# Fitting an antibody Fv to a charged helical surface

How does a binder grip a surface crowded with glutamate, aspartate and arginine? Charged groups are costly to take out of water unless they find partners, yet the carbon stems beneath them offer room for nonpolar packing. That is the problem posed by this largely helical site on a TetR family transcriptional regulator from Verrucomicrobiota.

Target sequence: MKPAAKDNPRSPEHLEAQRNRILDASEECFIKYGFHAASMARVAETAGISQGLAYRYFKSKSAIILAIIERQLTERQSITEECSSAEDYVRKILGIVESWSNADFSRMNPVLFLEMCSEASRDPDVQAAITRADSEYRSDFKKWMQNLADKSGVSLSEEEISKRFYALQCLIEGTALLVTRQEQRTTSNEWVLSFIRQIVTP

Starting Fv: VH: EVQLVQSGAEVKKPGSSVKVSCKASGGDASLYKFSWVRQAPGQGLEWMGGILRLIDAINYAQKFQGRVTITADESTSTAYMELSSLRSEDTAVYYCARQRFFSYYFESWGQGTLVTVSS VL: NFMLTQPHSVSESPGKTVTISCTRSSGSIGESGVYWYQQRPGSAPTTVIYRNSFRASGVPDRFSGSIDSSSNSASLTISGLKTEDEADYYCQSHPGRSHFYVFGGGTKLTVL

Predicted starting complex, target first:
């Protein structure tokens, strides 16, 4: 059986799929060793590929790290965009936090989040990416909250929305941090979700 | 708000090439993430390719692979699309579109550049 | 690869409500976002809805977007139709985490 035209190894879609496959394996490697300690050799070994193949898709470890950061930030940005109500948002966050309690980091990964934050303190490109992502996230949250308030007949000032965004960001990021430092019990999920509901309800 | 201004209309012969420019100005004029989209007369929008600068990724739709080259000059805030081996079917309006940095949508669009391919 | 299917045209009277559908042929529409663009005659497209339901800056609240995972489709709803809403409307999505983009065929909205 020859490779079908739709499985063309030079097609742009195939190349992008291969890049994502390498990134998935790279995430596993970076979770285990951290960004700094992992080498291209360890990344390739974890992915089950040669170093030569890894270099065909990514010029350097730094290129892989930036691609992983882009994916993590894009995933974070999507949460409010996927939700049409406060209840949808709480349900989405519950699902993510419950996946963390079961050691399922497929959607968002708190260990990679911490590695991102550490890298940002030393790498201006990483810092700039996070700053741009945070600005976009804040703008999207403002629009989302304004839409919810309009539907409820409530008036929210720009200052009140900013306070809510700040609180939400601290709460979610703090929860991610706590997950990485110790085994999590499910009782904290109820408290976190209760506060999140208060923040996103007009 | 950022504005995207494209180069003027062009008339080309079959077999030749065209290079369309797209300059970003105002607001945040960076060319972090952008795409080229075309529209043949009376037809819909068709994505051609794009750049994601953070990860040095340049992606082309399979239909245009080998004929399209997309570049950017950050110092002048100008993106370029070059389409080679032109055919009459390539007659279309070509749009540049700047994308939200960490999203999948086209936030700002240029005014379009009509390219007419005729003998 | 997947396709996004839209009705070729829809029409409705001023003041009424119209819904434009966008159905994804394969892969979950819920795993990817859906984006909507308006193109008035002779003009460049402009963003109306991003990420399923968010209105772009300056878009009136009579425009709304939604998705339905069970039918694997998205909808753009325009209430209180005005004559200036007469335009072509395109949905757009992408496969998974890929930076490859797919547009629907477009829907011509006529306001009678």
């Amino acid at each position: 059986m020859k490779p079908a035209a739709k499985d063309n190894p030079r097609s742009p879609e195939h190349l992008e799929a291969q890049r994502n496959r390498i990134l998935d394996a790279s995430e596993e490697c970076f979770i285990k060793y951290g960004f700094h300690a992992a080498s291209m050799a360890r990344v390739a070994e974890t992915a089950g590929i040669s170093q030569g193949l890894a270099y065909r898709y990514f010029k350097s470890k730094s290129a892989i790290i930036l691609a992983i950061i882009e994916r993590q930030l894009t995933e974070r940005q999507s949460i409010t965009e996927e939700c049409s109500s406060a209840e949808d948002y709480v349900r989405k966050i519950l699902g993510i936090v419950e996946s963390w309690s079961n050691a399922d980091f497929s959607r968002m990964n708190p260990v990679l989040f911490l590695e991102m934050c550490s890298e940002a303190s030393r790498d201006p490109d990483v810092q700039a990416a996070i700053t741009r992502a945070d600005s976009e996230y804040r703008s999207d949250f403002k629009k989302w909250m304004q839409n919810l308030a309009d539907k409820s007949g409530v008036s929210l000032s720009e200052e009140e929305i900013s306070k809510r965004f700040y609180a939400l960001q601290c709460l979610i990021e703090g929860t991610a941090l706590l997950v990485t430092r110790q085994e999590q019990r499910t009782t904290s999920n109820e408290w976190v979700l209760s506060f999140i509901r208060q923040i996103v309800t007009p | 708000e950022v504005q995207l201004v494209q180069s003027g209309a062009e008339v080309k012969k079959p077999g030749s090439s065209v290079k369309v420019s797209c300059k970003a100005s105002g607001g945040d004029a960076s060319l972090y993430k952008f795409s080229w989209v075309r529209q043949a007369p009376g037809q819909g929008l068709e994505w051609m390719g794009g750049i994601l600068r953070l990860i040095d990724a340049i992606n082309y739709a399979q239909k245009f692979q080998g004929r399209v080259t997309i570049t950017a000059d950050e110092s002048t805030s100008t993106a370029y699309m070059e389409l080679s081996s032109l055919r009459s079917e390539d007659t279309a309006v070509y749009y540049c579109a700047r994308q939200r940095f960490f999203s999948y949508y086209f936030e700002s669009w240029g005014q379009g550049t009509l390219v007419t391919v005729s003998s | 690869n997947f396709m996004l299917t839209q009705p070729h045209s829809v029409s409705e009277s001023p003041g009424k409500t119209v819904t434009i559908s966008c159905t994804r042929s394969s892969g979950s529409i819920g795993e990817s976002g859906v984006y909507w663009y308006q193109q008035r005659p002779g003009s460049a497209p402009t963003t109306v809805i991003y990420r399923n339901s968010f209105r772009a800056s300056g878009v009136p609240d009579r425009f709304s977007g939604s998705i339905d995972s069970s039918s694997n489709s998205a909808s753009l709803t325009i209430s209180g139709l005005k004559t200036e809403d007469e335009a072509d409307y395109y949905c757009q999505s992408h496969p998974g985490r890929s930076h490859f983009y797919v547009f629907g065929g477009g829907t011509k909205l006529t306001v009678l």

All structures and outcomes here come from computation, not from experiment. Binder residues are marked VH or VL and numbered sequentially along each chain, without an antibody numbering scheme. Each mutant is made from, and compared with, the incumbent, meaning the best design so far.

## 1. VH Y104L + VL F54I

Can aliphatic side chains stand in for two aromatic rings?

Result: Predicted affinity is lower, and the starting design remains the incumbent. VH Y104 in CDR-H3 rests on target T74, while VL F54 in CDR-L2 lies against target T80, E81 and W144. The mutant cannot be placed reliably on the target, so its contacts are unknown, and neither mutation can be blamed alone.

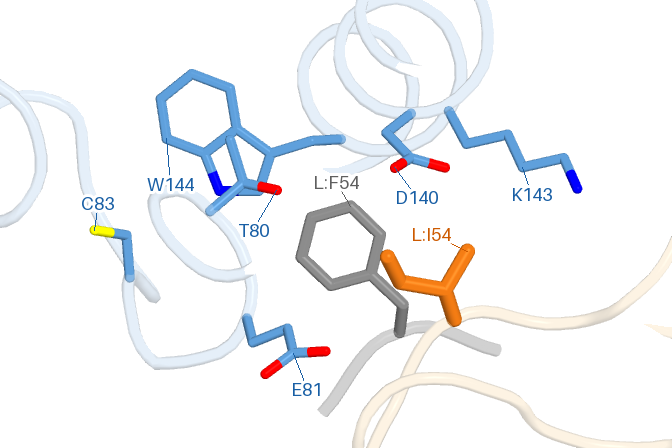
VL F54I near target T80, E81 and W144, with the old side chain gray, the new one orange and target residues blue. Throughout, dashed lines are the polar contacts of just the one model drawn; some don't hold up in repeat predictions, and the text doesn't count them.

## 2. VH A57I + VL H99Y

What happens when two peripheral side chains grow?

Result: The pair is predicted to be tolerated, with no clear gain, and is not kept. In CDR-H2, VH I57 packs against target R19, which alanine only grazes. In CDR-L3, VL Y99 turns a faint contact with target E70 into packing and a hydrogen bond. Extra contacts need not add up to a better design.

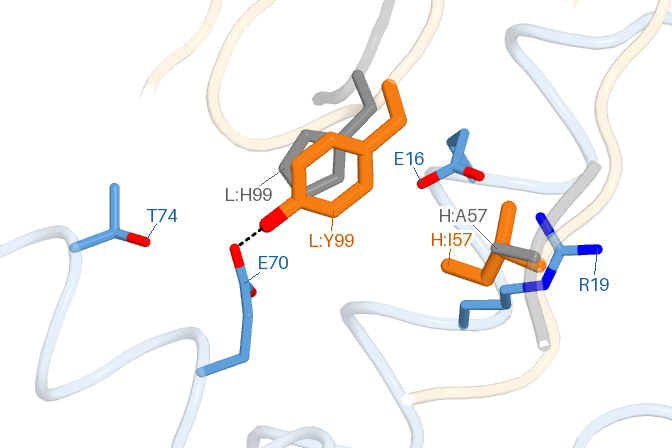
VH A57I + VL H99Y with target E16, R19, E70 and T74.

## 3. VL F100Y

Does a hydroxyl on this CDR-L3 ring matter?

Result: Predicted affinity is about the same, so phenylalanine stays. Tyrosine still covers target P12 and E13 and adds a hydrogen bond to the latter, but loses the packing on target E16. Gain and loss may cancel.

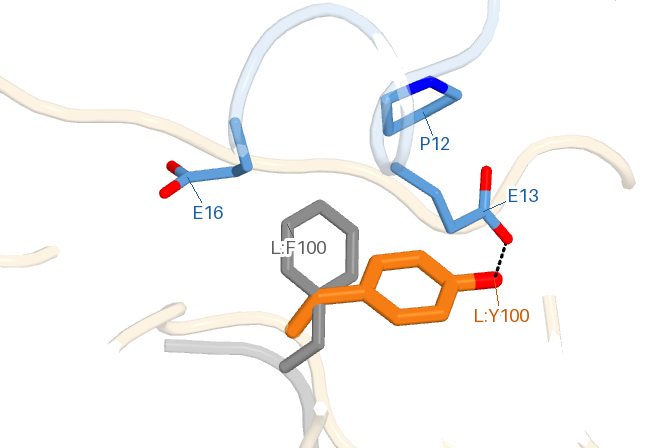
VL F100Y beside target P12, E13 and E16.

## 4. VL F54Q

How does an amide fare in place of the CDR-L2 ring?

Result: The mutation is predicted to be advantageous and gives a new incumbent. Glutamine gives up the ring's contacts with target T80 and W144, stays against target E81 and hydrogen-bonds to the backbone of target E82. Elsewhere, VL R97 gains a salt bridge to target E27. The target helix ends beside VL Q54, and its exposed backbone plausibly suits a polar partner.

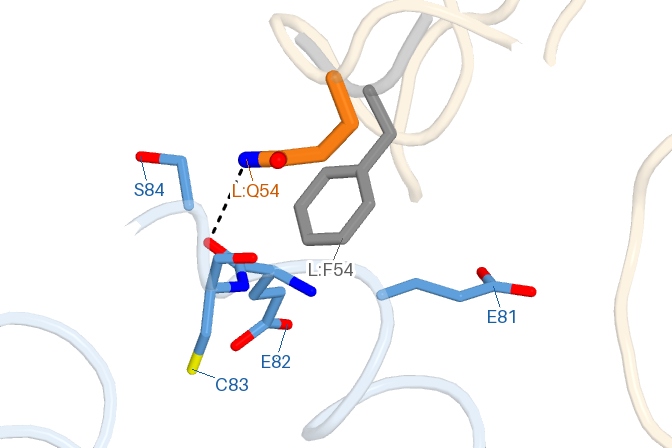
VL F54Q with target E81, E82, C83 and S84, the old binder laid onto the new pose.

## 5. VH Y32L

What does leucine do at this CDR-H1 position?

Result: Predicted affinity is essentially unchanged, and the incumbent stands. Tyrosine and leucine both merely brush target R132, so there seems little to gain or lose in this exchange.

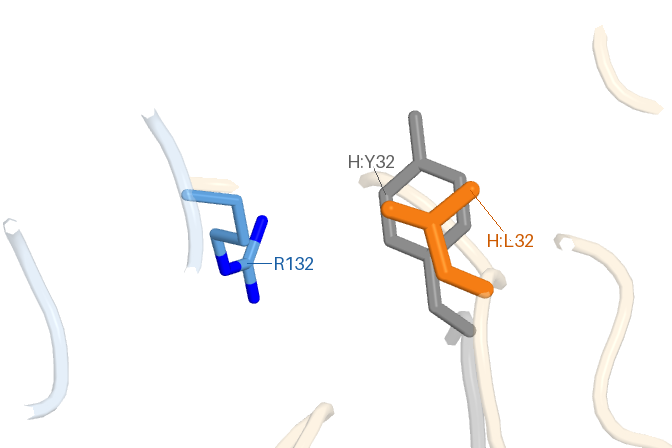
VH Y32L beside target R132.

## 6. VH Y105W

What follows from enlarging this CDR-H3 aromatic?

Result: The mutation is predicted to be severely damaging and is dropped. Tyrosine has only a glancing contact with target E81, and the tryptophan mutant yields no trustworthy bound structure. So slight a contact does not explain the loss. The larger ring may disturb the shape of the loop or the pairing of VH with VL.

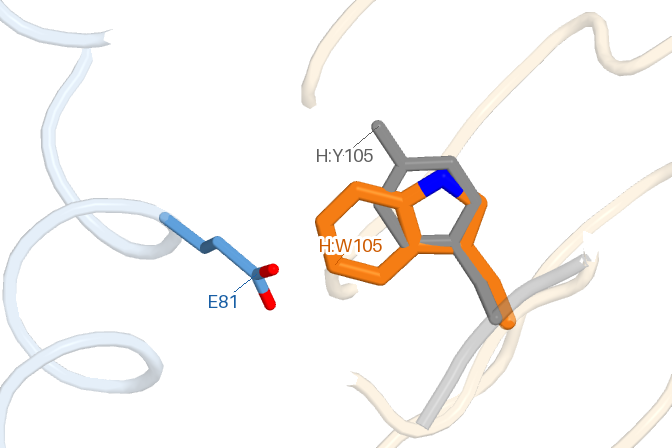
VH Y105W near target E81, the mutant laid onto the earlier design's pose.

## 7. VH Y32Q

How does glutamine compare with the CDR-H1 tyrosine?

Result: Predicted affinity is higher, and VH Q32 is carried forward. The faint touch of tyrosine on target R132 gives way to no lasting contact, while VL R97 gains a salt bridge to target D24. Local contacts do not account for the improvement. Since leucine makes no difference, removing the ring seems insufficient, and polarity may help indirectly.

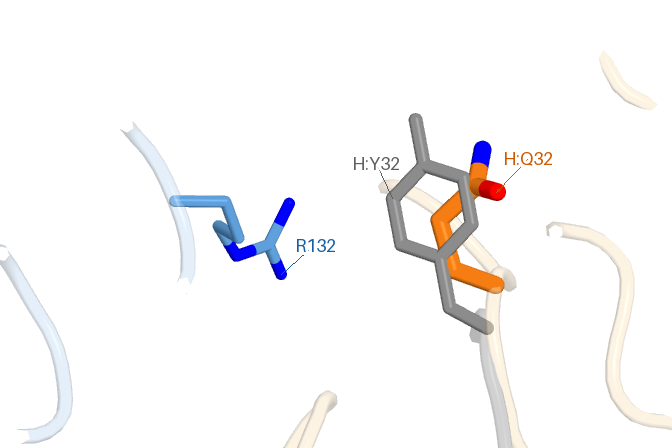
VH Y32Q beside target R132.

## 8. VH F102M + VL S98E

What is the effect of a flexible side chain in CDR-H3 together with an acid in CDR-L3?

Result: Predicted affinity is far lower, so neither is kept. VH F102 sits between two helices, against target E70, L73, T74, A129, R132 and A133. Methionine covers a smaller patch, made of target L73, A133 and E136. VL E98 loses the serine's hydrogen bond to target N20 and puts a negative charge by target E16. Lost packing, charge repulsion or both could be responsible.

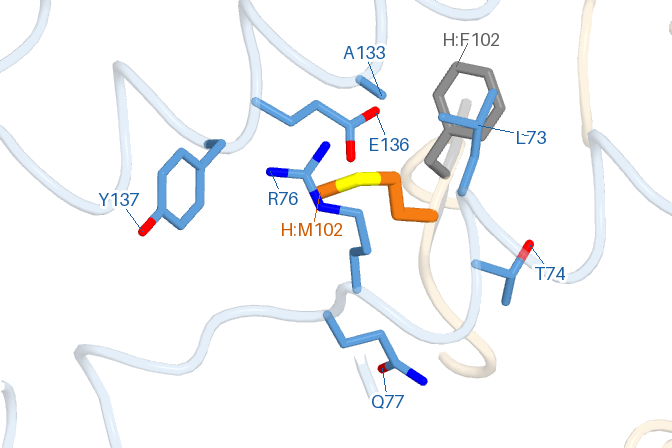
VH F102M among target L73, T74, Q77, A133 and E136.

## 9. VL S53V + VL F100I

How do branched aliphatic residues serve in CDR-L2 and CDR-L3?

Result: Together they are predicted to be advantageous, and this mutant becomes the incumbent. VL F100 by now packs only against target P12, whereas isoleucine reaches target P12, E13 and E16. VH N59 also gains a hydrogen bond to target E16. VL position 53 stays on the fringe with either residue. The contacts point toward isoleucine, although this pair alone cannot assign the credit.

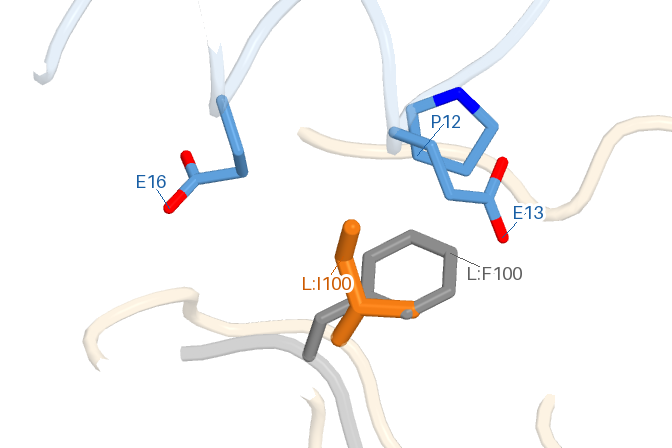
VL F100I with target P12, E13 and E16.

## 10. VH F102W

How does tryptophan sit between the two target helices?

Result: This mutation is predicted to be highly damaging, and phenylalanine remains. Tryptophan keeps the contacts with target E70, L73, A129 and A133 but loses target R132. A backbone hydrogen bond to target E136 is replaced by one to target T74. The extra bulk probably forces the loop into a less favorable position.

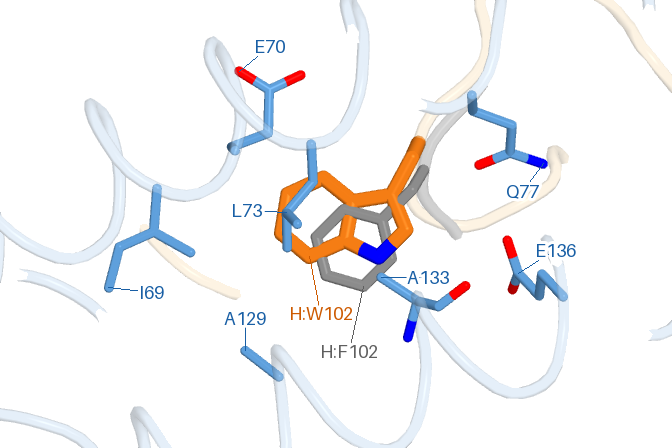
VH F102W among target E70, L73, A129, A133 and E136.

## 11. VH A57L + VL G96H

What comes of replacing two very small residues with larger ones?

Result: Predicted affinity is higher, and both mutations join the incumbent. VH L57 lies against target R19, as alanine does at this stage. VL H96 just reaches target N20, where glycine has no stable contact. Elsewhere, VH S103 gains a hydrogen bond to target E81 and the VL R97 backbone gains one to target N20, while VH N59 loses its bond to target E16. The benefit may come from a small resettling of the interface, and cannot be assigned to either mutation.

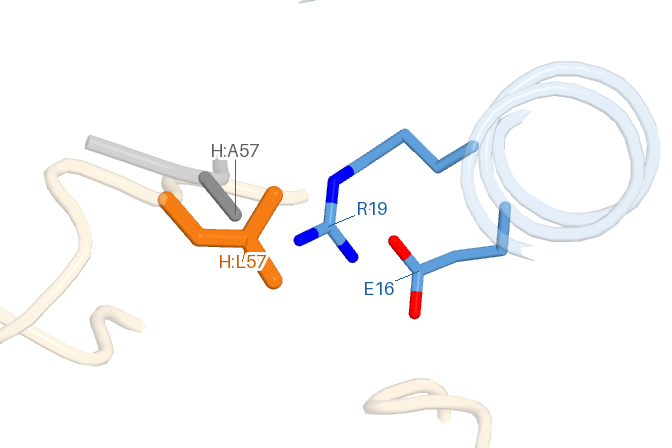
VH A57L near target E16 and R19.

## 12. VL V53S

Does returning this CDR-L2 position to serine change anything?

Result: The reversion is predicted to be neutral, and the incumbent keeps valine. Neither residue holds a contact with the target. This suggests that VL F100I supplies most of the gain in mutant 9, though the background now differs.

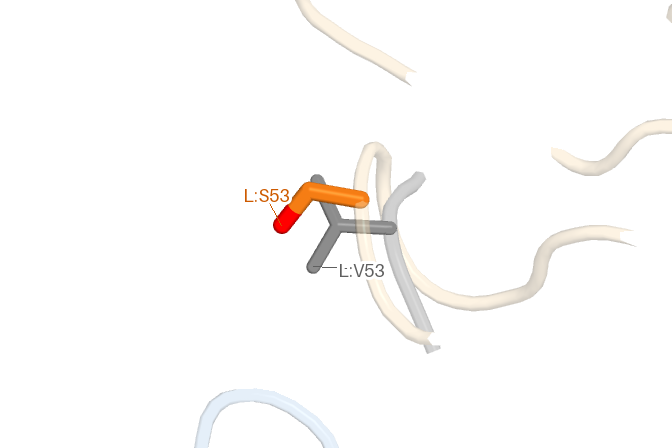
VL V53S, with no target residue close enough to be drawn.

## 13. VH F101P

What does a proline do to CDR-H3?

Result: It is predicted to be tolerated, without benefit, and is not adopted. Proline still leans on target R132 but, having no backbone NH, loses the hydrogen bond to target E136. A new hydrogen bond from VH S30 to target R132 may compensate.

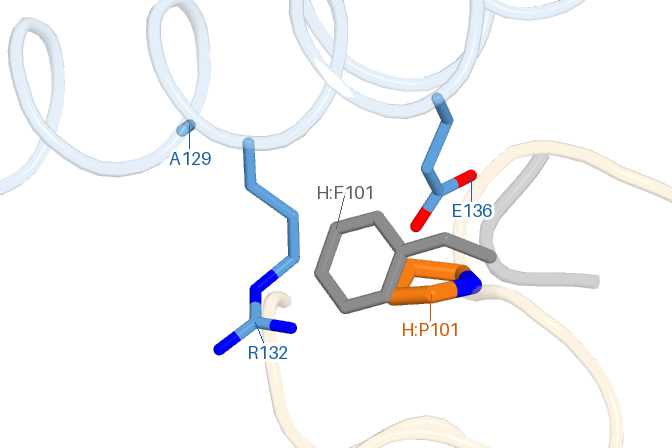
VH F101P with target A129, R132 and E136.

## 14. VL I100K

How does a positive charge fare at this CDR-L3 position?

Result: Predicted affinity is lower, so isoleucine stays. Lysine packs against target P12 and E16 and hydrogen-bonds to the proline's backbone, but loses target E13 and forms no salt bridge. The hydrogen bonds gained in mutant 11 also disappear. Despite its acidic neighbors, the lysine may shed water without enough in return.

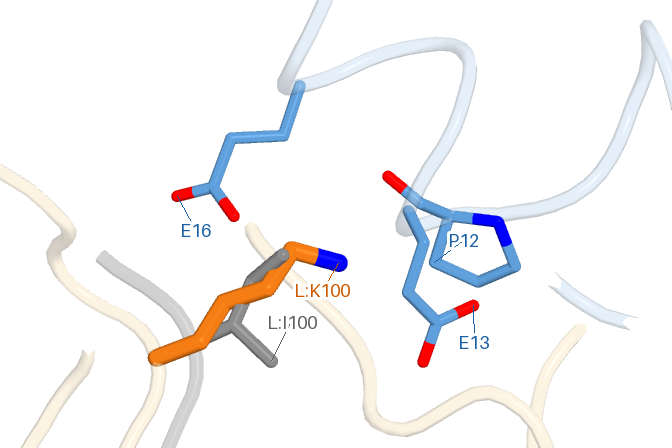
VL I100K beside target P12, E13 and E16.

## 15. VH F102A + VL R97L

What happens when CDR-H3 gives up a ring and CDR-L3 a charge?

Result: Predicted affinity is about level with the incumbent's, and the pair is not carried forward. Of the ring's broad packing, VH A102 retains only target Q77, although it gains a backbone hydrogen bond to target E136. Neighboring VH F101 takes over target A129 and A133, which may cover the loss. VL L97 gives up a salt bridge to target D24 but also removes a positive charge from beside target R71. The two mutations could also be offsetting each other.

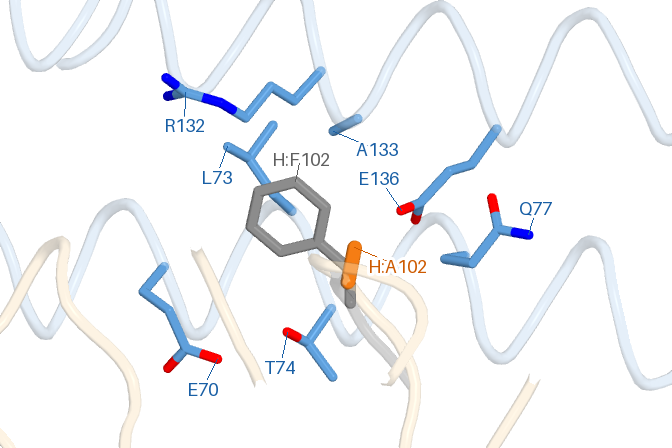
VH F102A among target E70, L73, Q77, A133 and E136.

## The resulting design

The best design of the series is mutant 11, whose predicted affinity is far higher than that of the start. It carries VH Y32Q + A57L and VL S53V + F54Q + G96H + F100I, and its interface is modelled with confidence.

Final Fv: VH: EVQLVQSGAEVKKPGSSVKVSCKASGGDASLQKFSWVRQAPGQGLEWMGGILRLIDLINYAQKFQGRVTITADESTSTAYMELSSLRSEDTAVYYCARQRFFSYYFESWGQGTLVTVSS VL: NFMLTQPHSVSESPGKTVTISCTRSSGSIGESGVYWYQQRPGSAPTTVIYRNVQRASGVPDRFSGSIDSSSNSASLTISGLKTEDEADYYCQSHPHRSHIYVFGGGTKLTVL

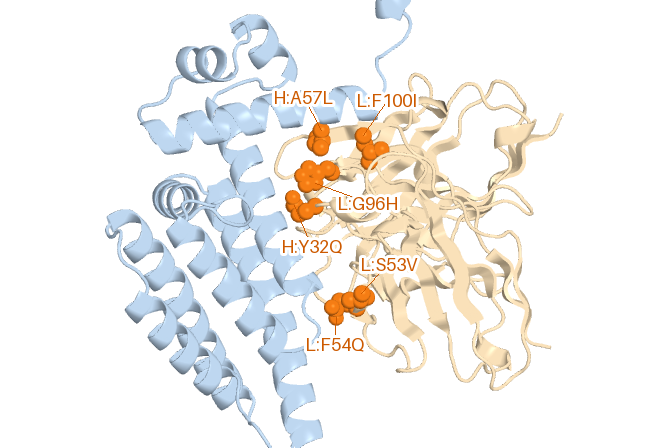
The whole final complex, with the target pale blue, the binder pale orange and side chains that differ from the start as orange spheres.

## What this target wants from a binder

At the center, the predictions favor nonpolar packing. VH F102 lies between the helices bearing target L73 and A133, flanked by VH L52, L54 and I55 around target E70. Phenylalanine is the safest choice at VH 102, though alanine is tolerated alongside VL R97L. Salt bridges from VH R100 to target D140 and from VL R51 to target E82 border this patch, but neither is tested by mutation.

Toward the edges, the predictions favor glutamine at VL 54, facing the backbone of target E81 to C83, and isoleucine at VL 100, against target P12, E13 and E16. They also favor glutamine at VH 32, for unclear reasons, and VH L57 with VL H96 as a pair.

The predictions argue against tryptophan at VH 102 or 105, and against the pairs VH F102M + VL S98E and VH Y104L + VL F54I. They also disfavor lysine at VL 100, where an acidic patch is better served by a compact nonpolar side chain than by the opposite charge.